# Minibinder design review: HK97 gp10 family phage protein

The target is an HK97 gp10 family phage protein from Hyphomicrobiales.

Target sequence: MVKQTLSASVRQFANMTKMQMRDVFAESVQDVVDAAQLPRAKGGRIPVDTGNLRNSLASGLNGTIGAPDATSYVVTLSQLELGDIAQFAWTAPYARRIELGFSGTDSLGRTYEQAGAHFLGSAVAQWPQFVTANAARLEK

Starting binder sequence: QLKGNHKLKKPIIIPGGEATLVKDKKGKKVKKIKKNKKGTVELVIYMEPINEEIKEEIYEFLKEKIPELSEEELEEALEIVVEAIEEDDN

Predicted starting complex, target first:
């Protein structure tokens, strides 16, 4: 009897633990994408001219990718379950050049250099801080 | 409450990658990742399965929350928690 009651209580703890891990993970992923989407004018790194790069963000779970939209990740992450694979793609054809920069020479021998914005890389680098903050906030 | 869950594994980032879930011959979901088209920037992120470090943190949490359990009962409780979490890692 006590063992049967303990097993039910432990399974309830497992479900709470799974929800807490899910919430910390999903909120930390959202913090990364929030940081990646933060415009230069607001202290971030993603350049904004027409907004096309930010608007090219497509988000999905487990291989199912939704339509591009600058805030597509919010709905996607609200549907995330623990163990899901989250995917985010800035689908503008020039996105990689903006992120990483480029150096090159045109047909006239002129040299070009553009430093990378690293809007995603810098956001990912903050992952440990996002996780720590979210774990502390959700600990109750 | 779960202390120390801030030690979630670093995300796996695959530039130009795309991930899908497929089932293997035994019906277990496995993650399949392939490269995407040139020119895009992509983030692929998932949490790796529970490792020994995370198991240790769960064990200490259970010990704190249910201090009346023996070490044998704590080990059984840990197995139940880990199994329940991994059972729904779809």

All structures and effects here are computed predictions, and none is confirmed by experiment.

Step 1. With Q1N, predicted binding is essentially unaffected. The binder's Gln1 rests against target Glu139, whereas the shorter asparagine finds no steady partner, suggesting that this terminal contact contributes little. The starting design remains the parent sequence.

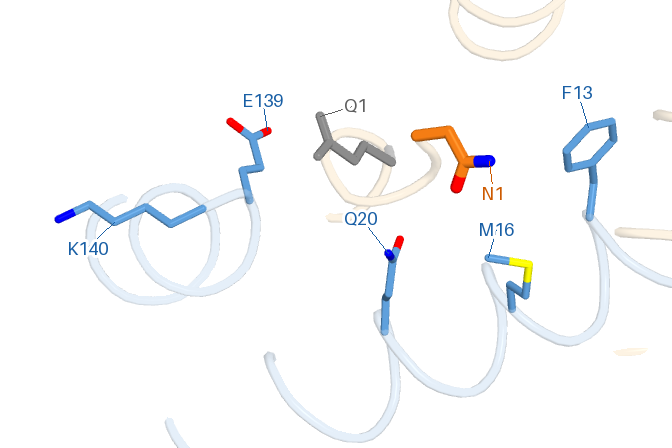
Q1N, with the old side chain in gray, the new one in orange, and target residues including Glu139 and Lys140 in blue. Throughout, dashed lines are the polar contacts of just the one model drawn; the discussion ignores those that don't recur across predictions.

Step 2. After K9F, the binder is expected to show a large gain in affinity over the parent sequence. Lys9, on the binder's first strand, makes only a backbone hydrogen bond to target Trp127. Phenylalanine instead nestles against target Phe25, Leu82 and Trp127, and burying a ring in this aromatic, nonpolar patch probably explains the gain. K9F is kept.

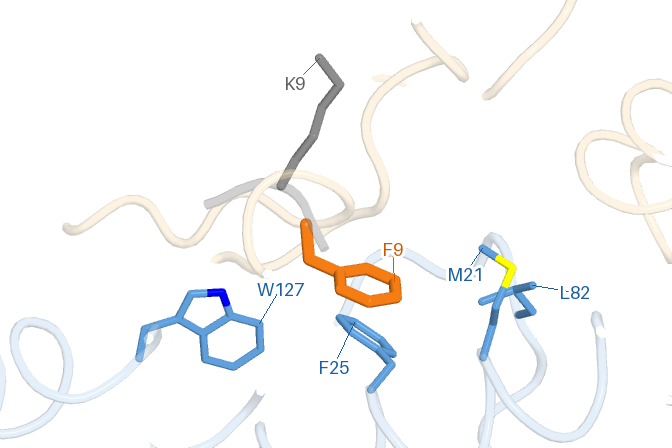
K9F with target Met21, Phe25, Leu82 and Trp127.

Step 3. Relative to the parent sequence, F61M makes the modelled interaction stronger. Both side chains reach from the binder's first helix to target Phe13, though flexible methionine may fit that ring more comfortably. Binder Glu68 and Glu73 also pick up contacts with target Leu6 and Val2, respectively. F61M is carried forward.

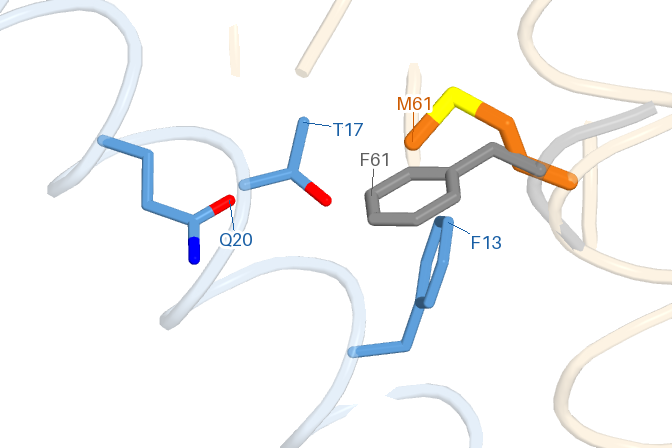
F61M with target Phe13, Thr17 and Gln20.

Step 4. Carrying F9K+I85F, the design is predicted to bind far more weakly than the parent sequence. On the binder's second helix, Phe85 adds target Thr17, Lys18 and Leu82 to the existing Met21 contact. Binder Lys9, however, loses hold of target Met21, Phe25, Leu82 and Trp127. Step 2 points to that loss as the likely cause, leaving the effect of I85F unknown. Neither is kept.

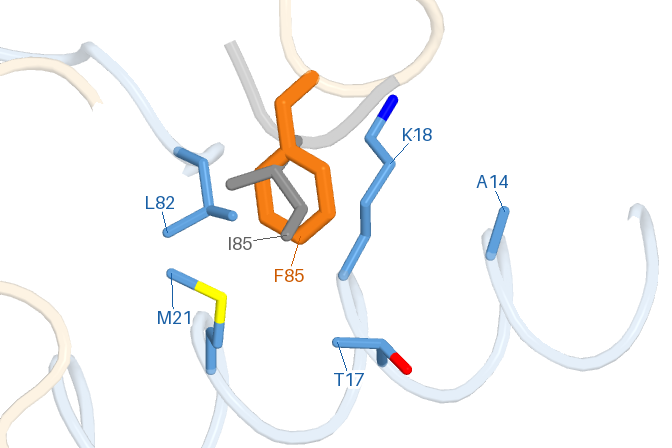
I85F with target Thr17, Lys18, Met21 and Leu82.

Step 5. With I66F, computed binding is about the same. This binder loop position already touches target Ser9 and Val10, and the ring extends to Phe13. Nearby binder Glu68 and Leu69 lose contacts, which may cancel any benefit. The parent sequence stands.

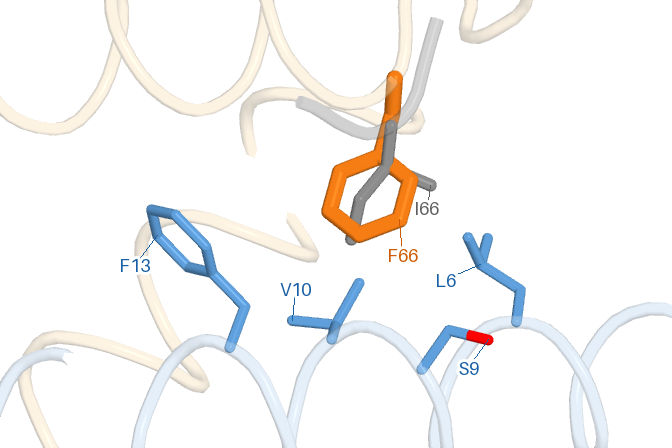
I66F with target Leu6, Ser9, Val10 and Phe13.

Step 6. After L21V+A84V, the binder shows a predicted gain in affinity. Val21, on its second strand, retains target Asn62 and Ile85 and adds Gly63. Val84, on its second helix, keeps the backbone hydrogen bond to target Lys18 and now covers Ala14. Binder Lys29 also gains a salt bridge to target Asp84 and a hydrogen bond to the Gly83 backbone. A closer fit at either site could be responsible, and both mutations are kept.

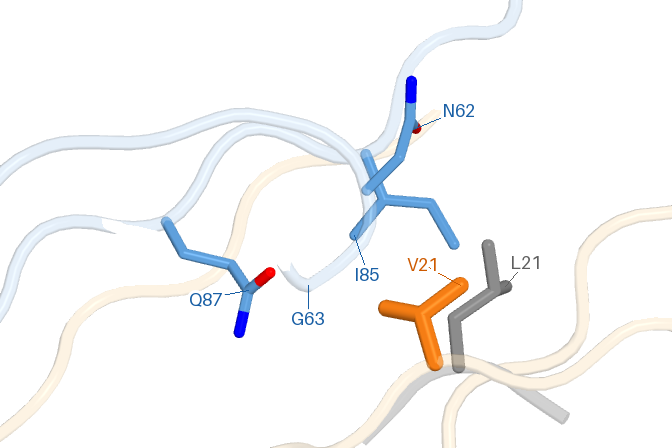
L21V with target Asn62, Gly63, Ile85 and Gln87.

Step 7. Relative to the parent sequence, F9I+V21Q makes the predicted interaction weaker. Binder Ile9 holds target Met21, Val24 and Phe25 and gains Val131, but loses both packing and hydrogen bonding with Trp127. The binder's polar Gln21 leaves target Asn62 and Gly63 and only grazes Ile85. Either loss could matter, and the pair is dropped.

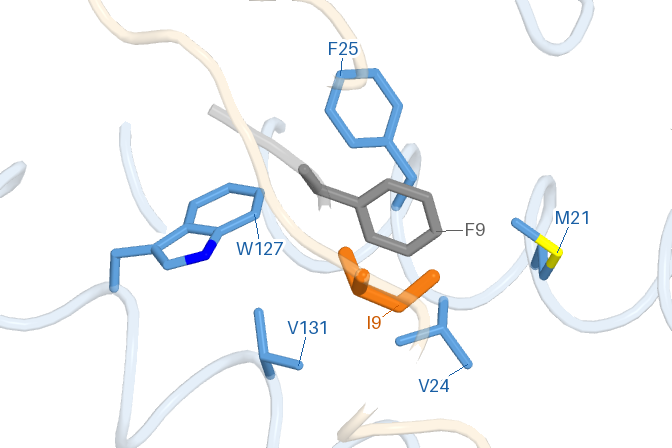
F9I, with the old binder laid onto the new pose, beside target Phe25, Trp127 and Val131.

Step 8. Carrying L2H+K65A, the design is expected to be a weaker binder than the parent sequence. Leu2, in the binder's opening loop, lies against target Met21, while histidine merely brushes Ala135 and Glu139. In the binder's first helix, Ala65 still meets target Phe13, as lysine does. Both mutations may reduce nonpolar burial, and neither is retained.

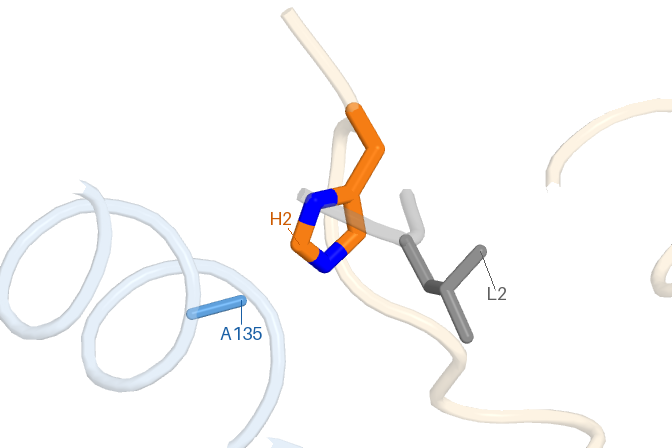
L2H, with the old binder laid onto the new pose, beside target Ala135.

Step 9. With L8A+P15S, predicted binding suffers. Binder loop position 8 hardly reaches target Met21 with either side chain. Pro15, on the binder's first strand, contacts target Arg96 and Leu100, but serine keeps only Arg96. The lost nonpolar contact is a plausible cause, although L8A may contribute. The parent sequence is unchanged.

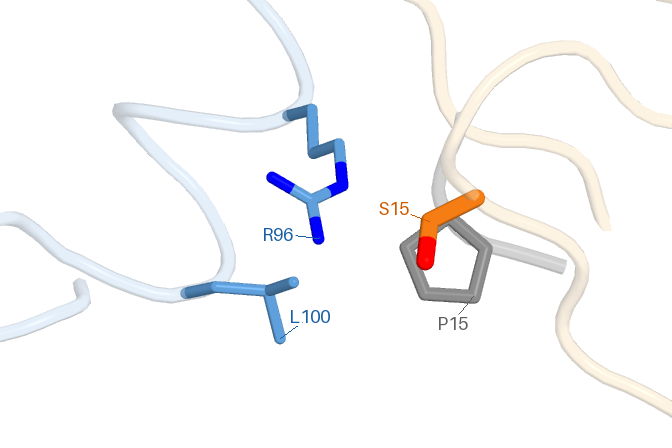
P15S with target Arg96 and Leu100.

Step 10. After V41W+V44Y, the binder is expected to lose affinity. Both sit on its fourth strand. Binder Trp41 preserves backbone pairing with target Trp90 but trades packing there for Ala95, Arg96, Glu99 and Leu100. Binder Tyr44 firms up a marginal contact with target Gln87, while binder Ala19 loses its hydrogen bond to that residue. The added bulk may disturb the neighbouring fit, and both mutations are set aside.

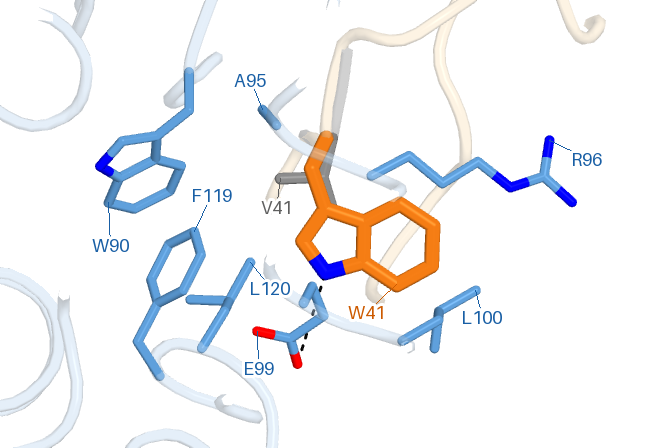
V41W with target Trp90, Arg96, Glu99, Leu100 and Leu120.

Step 11. Relative to the parent sequence, K31V makes the modelled interaction neither stronger nor weaker. On the binder's third strand, valine sits against target Ile85, which lysine only skims. Contacts from binder Phe9 to target Val24 and binder Val41 to target Leu120 disappear, perhaps offsetting this. The parent sequence stands.

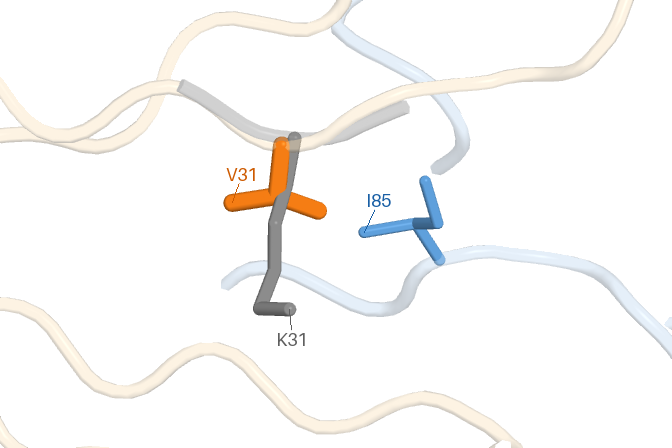
K31V with target Ile85.

Step 12. Carrying F9L+I66K, the design is a far weaker binder in the prediction. Like isoleucine, leucine at binder position 9 gives up target Trp127 and picks up Val131. Binder Lys66 keeps target Ser9 and Val10 and adds a hydrogen bond to Ser9. The missing ring is a likely cause, though a charge beside nonpolar target Val10 may add to the cost. Both are discarded.

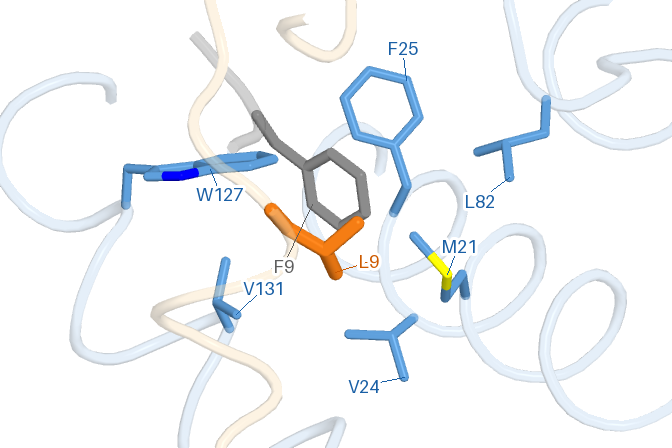
F9L with target Met21, Val24, Phe25, Trp127 and Val131.

Step 13. With V41P+I45V, computed binding suffers greatly. On the binder's fourth strand, Pro41 keeps a backbone hydrogen bond to target Trp90, but its packing moves from Trp90 and Leu120 to Ala95, Arg96 and Glu99. Binder Gly39 loses its backbone bond to target Ala95, and the shorter binder Val45 no longer reaches target Trp127. Backbone strain and poorer filling may both contribute. Neither mutation is kept.

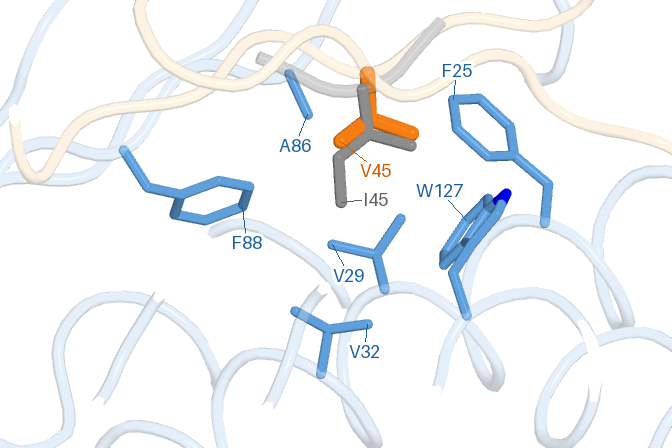
I45V with target Phe25, Val29, Ala86 and Trp127.

Step 14. After Y46K, the binder shows a predicted loss in affinity. This fourth-strand position touches target Ile85 either way, but tyrosine's broad ring probably covers that nonpolar side chain better. Binder Ala19 and Val21 also lose their links to target Gln87 and Asn62, respectively. The parent sequence keeps Tyr46.

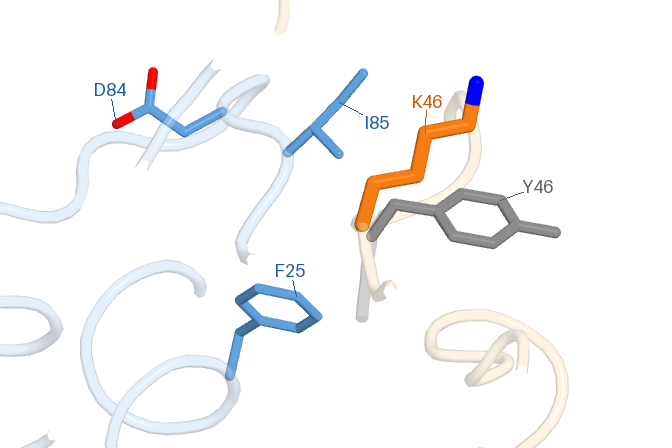
Y46K with target Phe25, Asp84 and Ile85.

Step 15. Relative to the parent sequence, T40Q leaves the predicted interaction about as strong. Either polar side chain in this binder loop leans on target Thr91, suggesting some tolerance here. The mutation is not adopted.

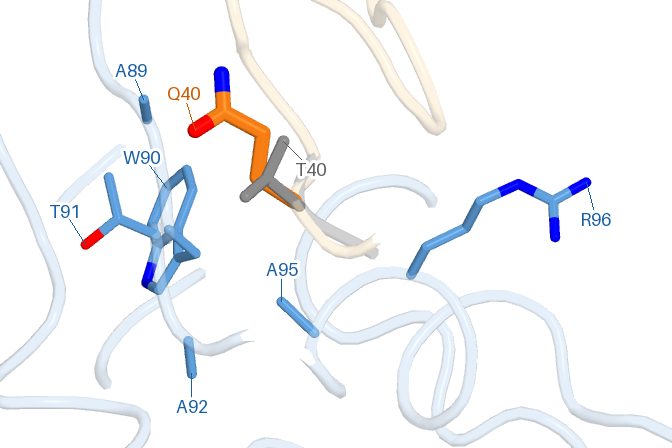
T40Q with target Trp90, Thr91, Ala92 and Arg96.

Step 16. Carrying F9K, the design is expected to bind far more weakly than the parent sequence. Binder Lys9 still contacts target Phe25 and Trp127 and keeps the backbone hydrogen bond, but loses Met21 and Val24. This single mutation isolates the position's importance: touching target Trp127 is apparently not enough when a slender, charged chain replaces the ring. Phe9 stays.

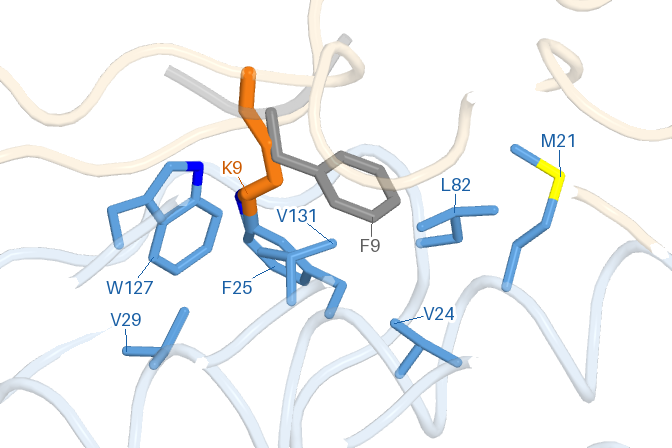
F9K with target Met21, Val24, Phe25 and Trp127.

Step 17. With N5L+K31V, predicted binding improves. Asn5, in the binder's opening loop, makes only glancing contacts, whereas leucine settles onto nonpolar target Met21 and Val24. Binder Val31 again meets target Ile85, and binder Lys29 gains a hydrogen bond to target Asn62. Since K31V alone is neutral in step 11, N5L probably supplies the gain, by itself or together with Val31. Both are kept.

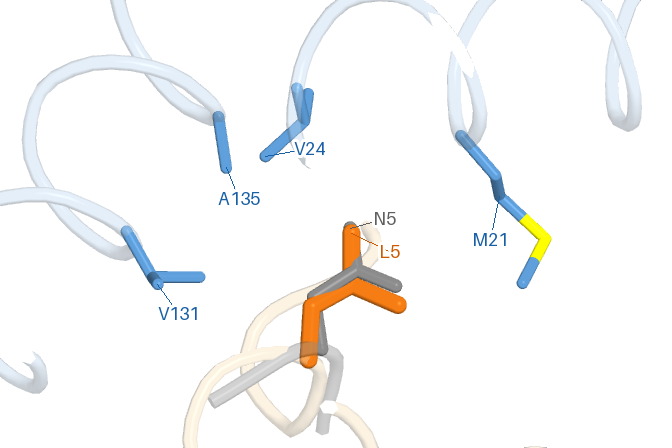
N5L with target Met21, Val24, Val131 and Ala135.

The best design carries N5L+K9F+L21V+K31V+F61M+A84V. It is predicted to bind far better than the start, with a confidently modelled interface.

Final binder sequence: QLKGLHKLFKPIIIPGGEATVVKDKKGKKVVKIKKNKKGTVELVIYMEPINEEIKEEIYEMLKEKIPELSEEELEEALEIVVEVIEEDDN

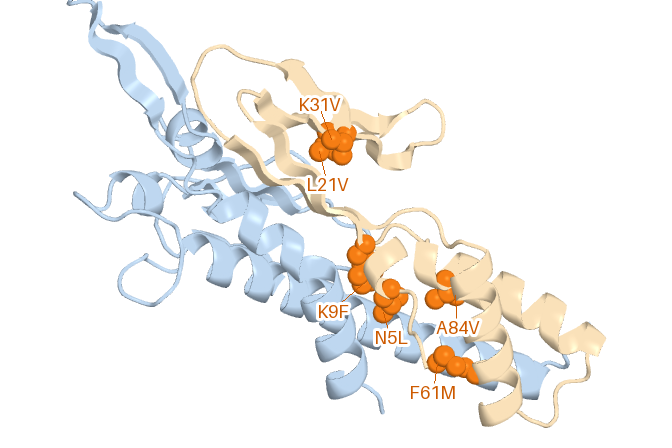
The final complex, with the target in pale blue, the binder in pale orange, and side chains that differ from the start as orange spheres.

The predictions most clearly favor phenylalanine at binder position 9, against target Met21, Val24, Phe25 and Trp127. Lysine there is very costly, and variants with isoleucine or leucine also fall behind, though each carries a second mutation. Nonpolar binder residues Leu2, Leu5 and Ile45 share this patch.

The favored models also pair the binder's fourth strand with the target backbone, joining binder Val41, Leu43 and Ile45 to target Trp90, Phe88 and Ala86. Alongside, binder Val21, Val31 and aromatic Tyr46 cover target Ile85, binder Lys29 complements target Asp84, and binder Pro15 meets target Leu100. From the binder's helices, flexible Met61 is preferred to phenylalanine against target Phe13, and compact Val84 appears to suit target Ala14.

The predictions argue against lysine at binder positions 9 and 46. With less certainty, because the mutations come in pairs, they discourage polar replacements at 2, 15 and 21, and proline, added bulk or a shortened Ile45 along the pairing strand. Positions 1 and 40 tolerate the polar swaps tried. Overall, they favor nonpolar side chains sized to their sites, with the backbone pairing left intact.